# Side-chain changes in a nanobody modelled against a dioxygenase ferredoxin

Target, the ferredoxin subunit of the naphthalene 1,2-dioxygenase system from Hyphomicrobiales: MADWVEACAVDDVEEEDVIRFDHGGRTFAVYRSPDDEFFATDGFCTHEKAHLADGLVMDDIIECPKHNGRFNYKTGQAKGAPVCVNLVTYPVKVAAGKVLIQIG

Starting binder, a nanobody (VHH) of 119 residues: QVQLVESGGGLVQPGGSLRLSCAASGFILNDLYSYWVRQAPGKGPEWLSHMKRGGNRTKYTDSVKGRFTISRDNAKNTLYLQMNSLKPDDTAVYYCVALDVDNDLIDYWGQGTQVTVSS

Predicted complex (target, then binder):
């Protein structure tokens, strides 16, 4: 059964922003949308080994810090060149002021 | 037609300051996401500072945080970058970028303005 892991407090992520979360030798990106919803993906951009937490959140879009690669962080969809491989996304829930992600 | 035009670049001594301007025409800058990118010789583009649409929220990359300040004048439809404590490593062409997330992620780029930090 896939485990729910506490990633951060809701207040650890600014509105329309992203943070890094490391767990069990893996790294993730945790996003807070303009509508105050939370999402999670693998931490590394699929084009280069740049961490998406260093990128720019713009509405539904995360722009990789290098080469302007863009993804929809809610669905993982790569949004055009130079990126062409989708991000893996993870289920997220908020409980008692904490953001939990389901890794597994 | 849509245009972004940067100005304010030039030669400056280490420790000096410059203010870059980016005048937008053909669209309302406040409706889009706006940011500054630089490209040093032989390197890829590097975003520096970014401004959310419709508001005052800003974000800076670590290398410029505390030294650079992004701002927008909505009445003049112009984006600014105030650059203080300039270092030789800041030498690059600086571009203004605006992104329309509501229209297939169309981005608009200025022509760039050269900043050279040298003794």
């Amino acid at each position: 059964m896939a485990d729910w892991v506490e990633a951060c407090a809701v207040d650890d992520v600014e509105e329309e922003d992203v943070i890094r979360f490391d767990h069990g030798g893996r790294t993730f990106a945790v996003y807070r949308s303009p509508d105050d919803e939370f999402f999670a993906t693998d931490g590394f951009c699929t084009h280069e080994k740049a961490h998406l937490a260093d990128g720019l959140v713009m509405d539904d879009i995360i722009e990789c810090p290098k080469h302007n690669g863009r993804f929809n962080y809610k669905t993982g969809q790569a949004k055009g060149a130079p990126v062409c491989v989708n991000l893996v996304t993870y289920p997220v829930k908020v409980a008692a002021g904490k953001v939990l992600i389901q890794i597994g | 037609q849509v245009q972004l035009v940067e100005s304010g670049g030039g030669l400056v001594q280490p420790g000096g300051s410059l203010r870059l301007s980016c005048a937008a025409s053909g669209f309302i800058l406040n409706d889009l996401y706006s940011y500054w990118v630089r490209q040093a010789p032989g390197k890829g583009p590097e975003w520096l500072s970014h401004m959310k649409r419709g508001g005052n929220r800003t974000k800076y990359t670590d290398s410029v945080k505390g030294r650079f300040t992004i701002s927008r004048d909505n009445a003049k439809n112009t984006l600014y970058l105030q650059m203080n404590s300039l270092k030789p490593d800041d030498t690059a062409v600086y571009y203004c970028v605006a992104l329309d997330v509501d229209n297939d992620l169309i981005d608009y780029w200025g022509q760039g303005t050269q900043v050279t930090v040298s003794s």

The site on the target comprises E16, D17, L56, V57, M58, I61, E63 and R70 in strands, and E14, E15, G55, D59 and K79 in loops. Numbering is sequential along each chain and follows no antibody scheme.

Nothing here is measured: every structure and outcome is a prediction. Each mutant is built on, and compared with, the template, meaning the best design so far. All changes are to the binder.

## 1. Y33→L/L105→Q

Binder Y33, in CDR1, lies against target E16, M58 and D59, hydrogen bonding to E16 and the D59 backbone. Binder L105, in CDR3, rests on target I61 and K79. With both replaced, the mutant underperforms in silico by a wide margin.

The model cannot place it reliably on the target, so no new contacts can be described. Leucine lacks tyrosine's hydroxyl and glutamine is more polar than leucine; either change could be responsible.

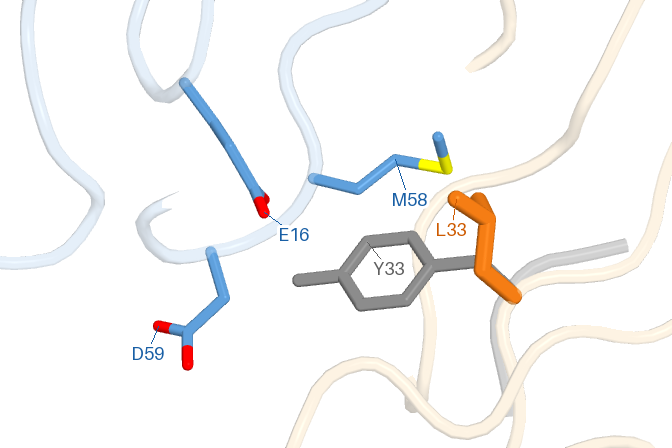
Y33→L, with the mutant laid onto the template's pose, showing the old side chain in gray, the new one in orange and target E16, M58 and D59 in blue. Here and below, any dashes link polar atoms that lie close in one sampled model; the text counts only contacts that most of the models share.

## 2. L105→P

Binder L105, which touches target I61 and K79, now changes alone. The modelled interaction gets weaker.

Proline makes no persistent contact with the target. An unfavorable approach between binder D102 and target D59 also disappears, without rescuing the mutant. Leucine's nonpolar reach is probably useful here, and proline may also constrain the loop.

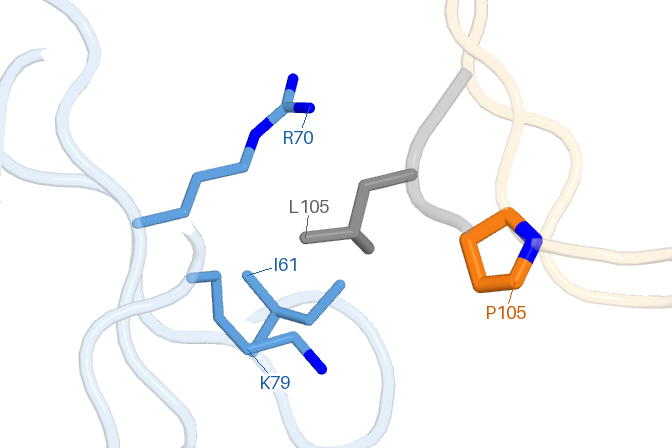
L105→P beside target I61, R70 and K79.

## 3. K52→Y

In CDR2, binder K52 lies against target E16 and hydrogen bonds to the backbone of target E16 and V57. Tyrosine in its place is predicted to boost binding, and this mutant becomes the template.

Y52 keeps the packing and the backbone bond at E16, although the V57 bond goes, as does a salt bridge from binder R53 to target D59. Lysine forms no salt bridge here despite the acidic surroundings, so a broad ring with a hydroxyl may use the space better.

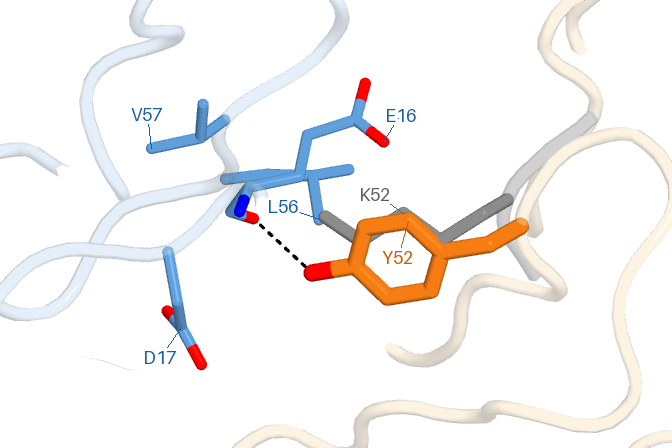
K52→Y among target E16, D17, L56 and V57.

## 4. Y52→H

Binder Y52, resting on target E16 and bonded to its backbone, gives way to a smaller ring. Computed binding goes down.

Histidine still touches E16 but hydrogen bonds to its side chain instead, and binder framework residue P45 loses contact with target H67. Tyrosine's greater length may be what lets a ring at this position reach the backbone.

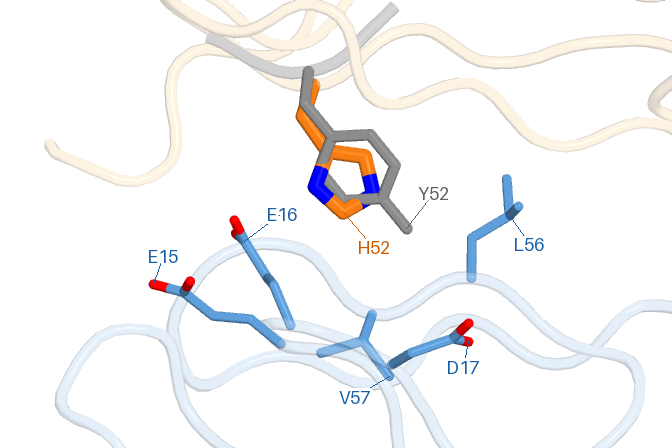
Y52→H with target E15, E16, D17, L56 and V57.

## 5. D31→N

Binder D31, in CDR1, has no lasting contact with the target, and asparagine removes its charge while preserving its shape. The mutant is much less likely to bind, by the model.

N31 makes no lasting contact either, and binder R53 even regains its salt bridge to target D59. The contacts do not explain this result.

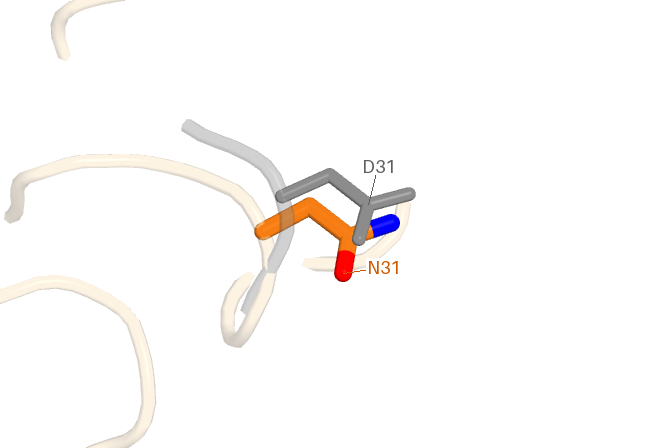
D31→N, with no target residue near enough to be drawn.

## 6. K59→T

Binder K59, in CDR2, forms a salt bridge with target D17 and a hydrogen bond to the target G55 backbone. With threonine there, the modelled interaction gets far weaker.

T59 only touches target L56, and the interface rearranges. Binder W47, H50 and Y52 gain contacts with target N68, E63 and V57, respectively, while binder Y33 loses packing against target D59, and binder Y35 against target L56 and E63. A short, neutral side chain cannot replace the charge pair, which probably helps hold the pose.

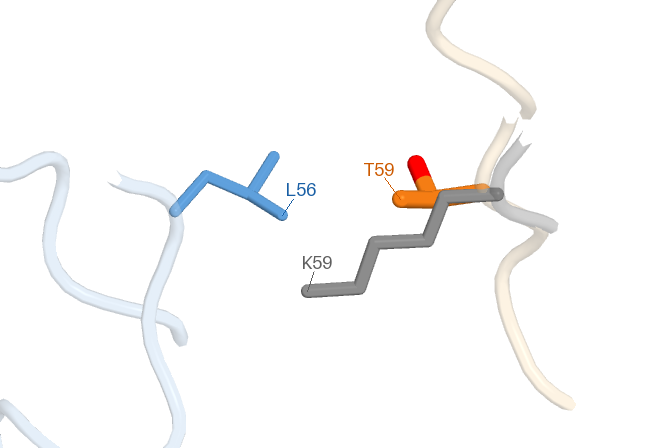
K59→T beside target L56, with the template binder laid onto the mutant's pose.

## 7. Y35→R

Binder Y35, listed here with CDR1, sits against target L56, M58 and E63 and hydrogen bonds to target E63 and R70. The arginine mutant outperforms the template in silico and replaces it.

R35 forms a salt bridge with E63, which plausibly outweighs the lost packing and the nearby positive charge of R70. Elsewhere, binder R53 pairs with target D59, binder V101 meets target M58, and the binder L105 backbone bonds to R70. Binder P45 leaves target H67, and binder Y33 no longer packs against D59.

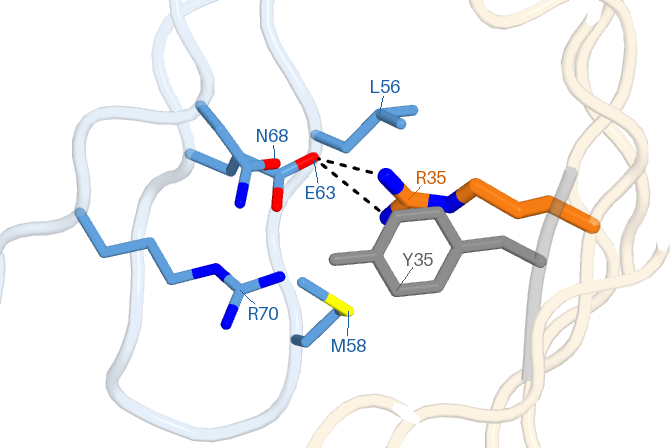
Y35→R among target L56, M58, E63, N68 and R70.

## 8. H50→D/D107→E

Binder H50, in CDR2, covers target L56 and M58, while binder D107, in CDR3, forms a salt bridge with target R70. Together, these changes are predicted to diminish binding sharply.

E107 preserves the salt bridge, but D50 reaches only L56, which binder W47 leaves and binder Y52 now touches. A carboxylate against nonpolar side chains is the likelier problem, although neither change is tested alone.

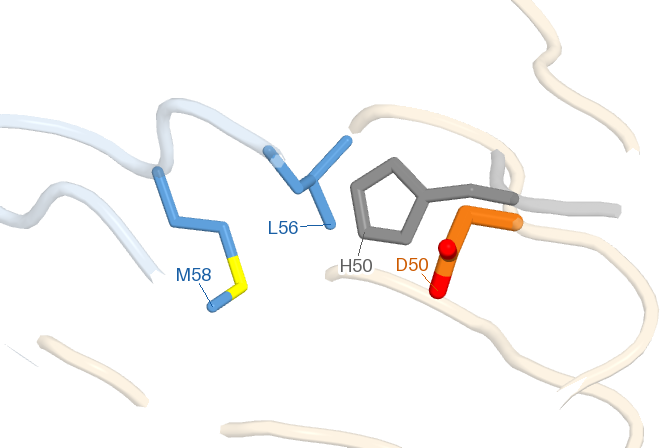
H50→D next to target L56 and M58.

## 9. K59→H

In the current template, binder K59 pairs with target D17 and lies along target L56. Histidine makes the mutant less likely to bind, by the model.

H59 retains the L56 contact but loses the salt bridge. Threonine shows the same pattern, suggesting that this position needs a long, positively charged side chain to engage D17.

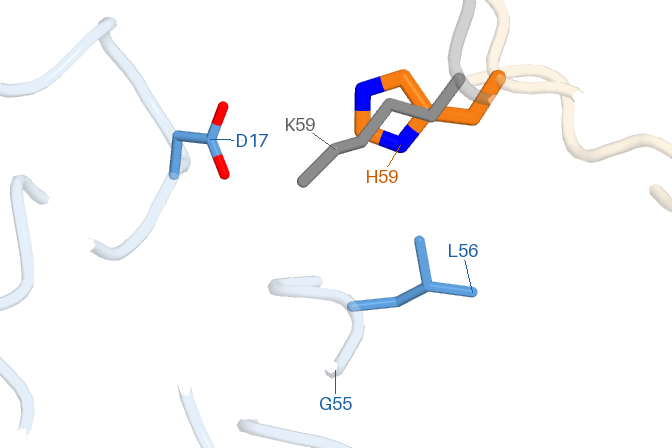
K59→H with target D17, G55 and L56.

## 10. Y52→F/L99→Y

Binder Y52 packs against target E16 and bonds to its backbone, and binder L99, in CDR3, touches target M58. The double mutant underperforms in silico.

F52 stays against E16 but has no hydroxyl for the hydrogen bond. Y99 reaches both M58 and target R70, and binder R35 is no longer close to R70. The missing backbone bond would fit the histidine result at position 52, but the added bulk at 99 could also contribute.

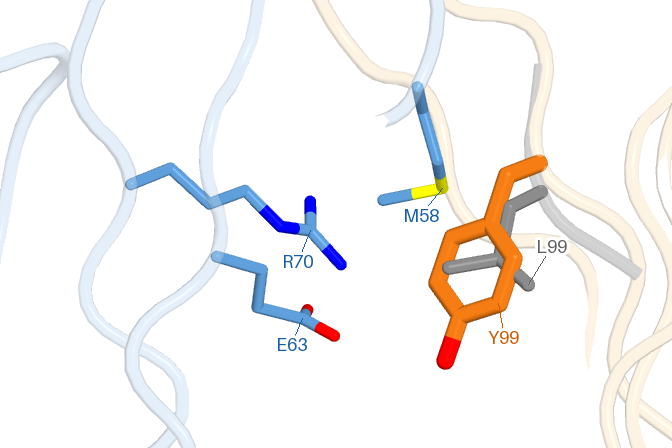
L99→Y near target M58, E63 and R70.

## 11. H50→W

Binder H50, lying on target L56 and M58, is exchanged for a larger aromatic residue. Computed binding goes down steeply.

Tryptophan touches the same residues, while binder V101 loses M58 and binder L99 gains target R70. These shifts hardly explain so large a drop, though the bulkier ring may crowd a space that suits histidine.

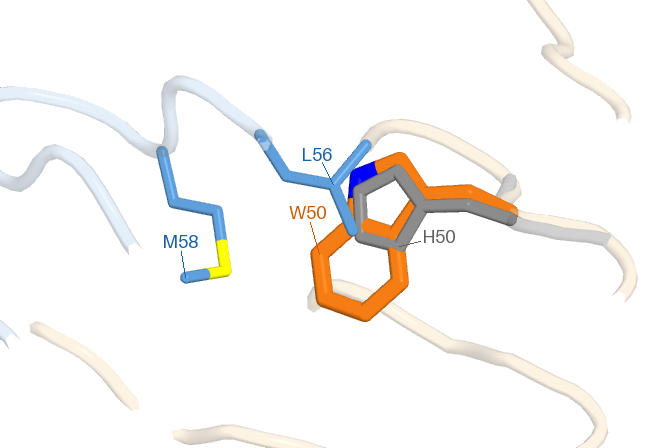
H50→W against target L56 and M58.

## 12. V101→R

Binder V101, in CDR3, makes a nonpolar contact with target M58. Arginine here is predicted to diminish binding.

R101 lies against target D59 and forms a salt bridge with it, but binder R53 loses its own bridge to that residue. Binder D102 is no longer near D59, and binder L105 now touches M58. The new charge pair seems merely to replace an existing one, perhaps at the cost of fitting in a long side chain.

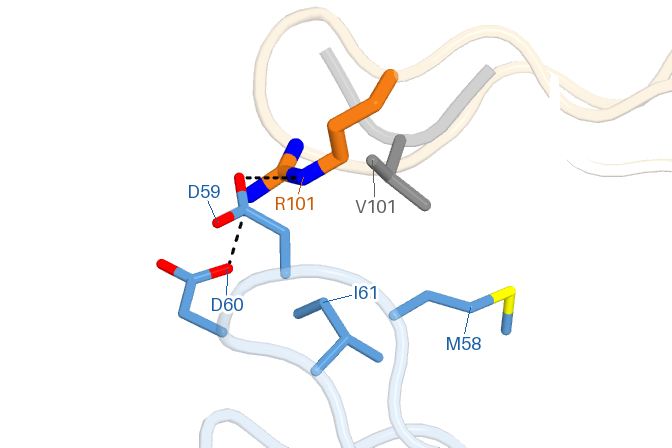
V101→R with target M58, D59, D60 and I61.

## 13. Y33→D

Binder Y33 spans target E16 and M58, hydrogen bonding to E16 and to the target D59 backbone. With aspartate, the modelled interaction gets much weaker.

D33 only grazes M58, and CDR2 reorganizes. Binder Y52 moves its backbone bond from E16 to target V57, binder R57 switches its salt bridge from target D17 to E16, and binder R53 releases D59. Losing the ring and hydroxyl, as the earlier leucine mutant also does, is probably costly, and here a negative charge additionally faces acidic residues.

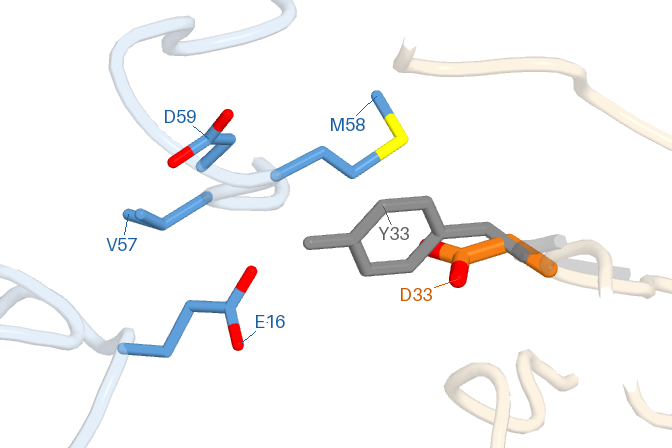
Y33→D among target E16, V57, M58 and D59.

## 14. R57→W

Binder R57, in CDR2, hydrogen bonds to the target E15 backbone and lies against target D17, forming a salt bridge with it. The tryptophan mutant underperforms in silico.

W57 gives up these interactions and merely brushes target E14. This run of acidic residues appears to favor a flexible, positive hydrogen-bond donor over a rigid, neutral ring.

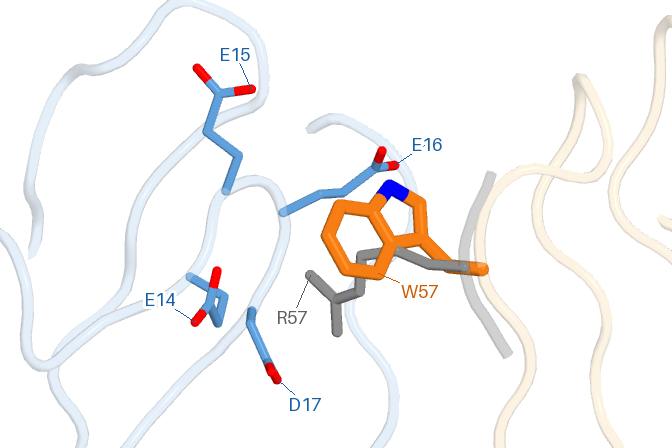
R57→W alongside target E14, E15, E16 and D17.

## 15. R35→L

Binder R35 pairs with target E63 while sitting near the like charge of target R70. Leucine makes the mutant far less likely to bind, by the model.

L35 has only glancing contact with target L56, M58 and E63. Binder H50 loses M58 and the binder L105 backbone loses its bond to R70, while binder L99 and V101 gain R70 and target D59, respectively. Relieving the repulsion apparently cannot compensate for leaving E63 without its partner.

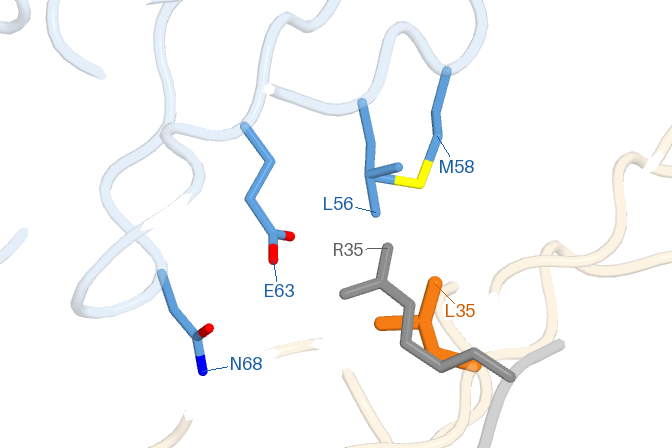
R35→L with target L56, M58, E63 and N68.

## 16. R35→W

Binder R35, the salt-bridge partner of target E63, is next replaced by a large ring. Computed binding goes down by a large amount.

W35 packs against target M58 but does not bond to E63; binder V101 loses M58, and binder L99 gains target R70. Across the residues tried here, engaging E63 seems to matter more than bulk: arginine does so through charge and tyrosine through a hydrogen bond, while leucine and tryptophan do neither.

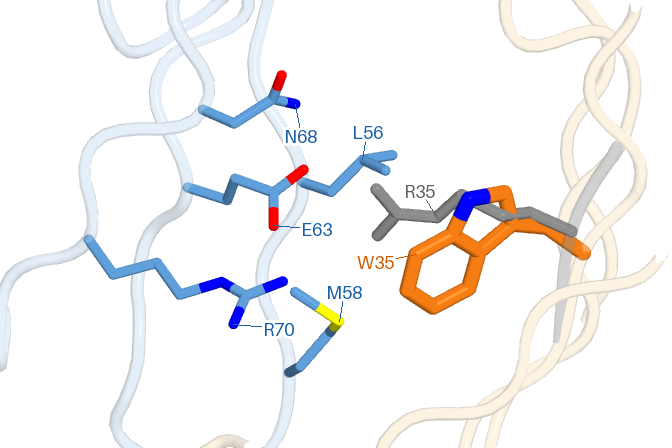
R35→W among target L56, M58, E63, N68 and R70.

## 17. G54→N/L99→I

Binder G54, in CDR2, has no consistent target contact, and binder L99 rests on target M58. The pair of changes is predicted to boost binding, and both pass into the template.

N54 likewise has no consistent contact, and I99 still rests on M58. Binder V101 loses M58, and the binder L105 backbone no longer bonds to target R70. The contacts do not account for the gain, and neither change can be credited alone.

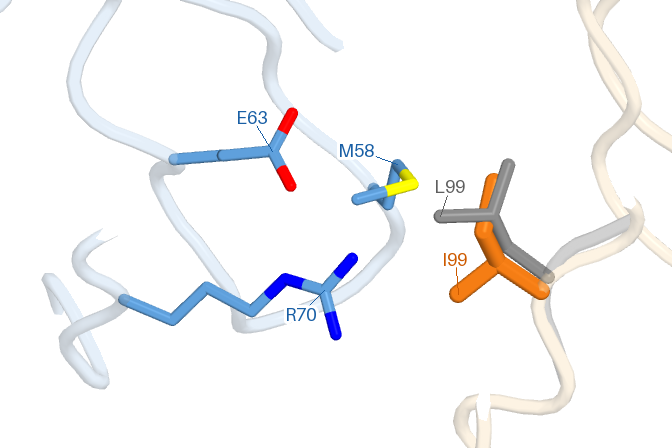
L99→I near target M58, E63 and R70.

## 18. R57→K

Binder R57 bonds to the target E15 backbone and forms a salt bridge with target D17. With lysine, computed binding is essentially unchanged, and the template keeps arginine.

K57 lacks the salt bridge but hydrogen bonds to the backbone of both E15 and target E16. Together with the tryptophan result, this suggests that a flexible, positive donor matters more here than the particular pairing with D17.

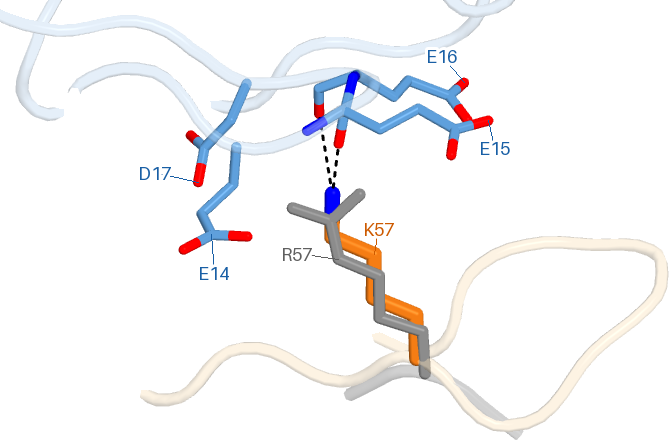
R57→K alongside target E14, E15, E16 and D17.

## 19. The resulting design and what the predictions favor

The best design carries Y35→R/K52→Y/G54→N/L99→I. It greatly outperforms the starting nanobody in silico, and its interface is modelled with confidence.

Final binder: QVQLVESGGGLVQPGGSLRLSCAASGFILNDLYSRWVRQAPGKGPEWLSHMYRNGNRTKYTDSVKGRFTISRDNAKNTLYLQMNSLKPDDTAVYYCVAIDVDNDLIDYWGQGTQVTVSS

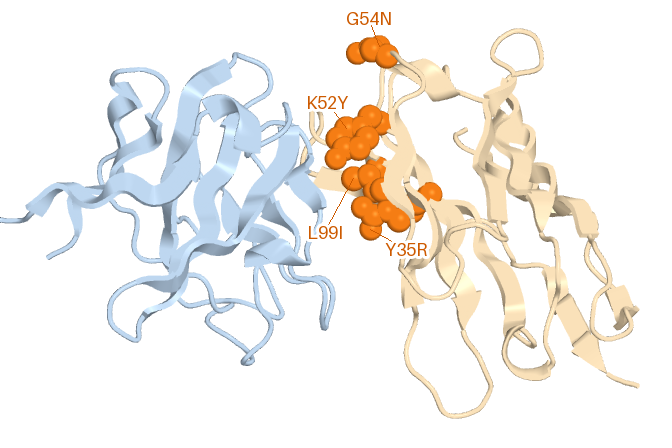
The final complex, with the target in pale blue, the binder in pale orange and the side chains that differ from the start as orange spheres.

The predictions favor a binder that meets the target's acidic residues with well-placed positive charges: arginine at binder position 35 for target E63, lysine at 59 for target D17, and arginine or lysine at 57 for the backbone around target E15. Tyrosines at binder positions 33 and 52 combine packing against target E16 with hydrogen bonds.

The nonpolar patch of target L56, M58 and I61 is covered by binder W47, H50, I99 and L105, with histidine preferred to tryptophan at 50 and leucine to proline at 105. Binder D107 pairs with target R70, although its contribution is not tested separately.

The model argues against neutral replacements for the positive residues at binder positions 35, 57 and 59, against aspartate at 33 and probably at 50, and against an arginine at 101 that competes for target D59. It also favors keeping binder D31 over asparagine, even though that residue has no steady contact with the target.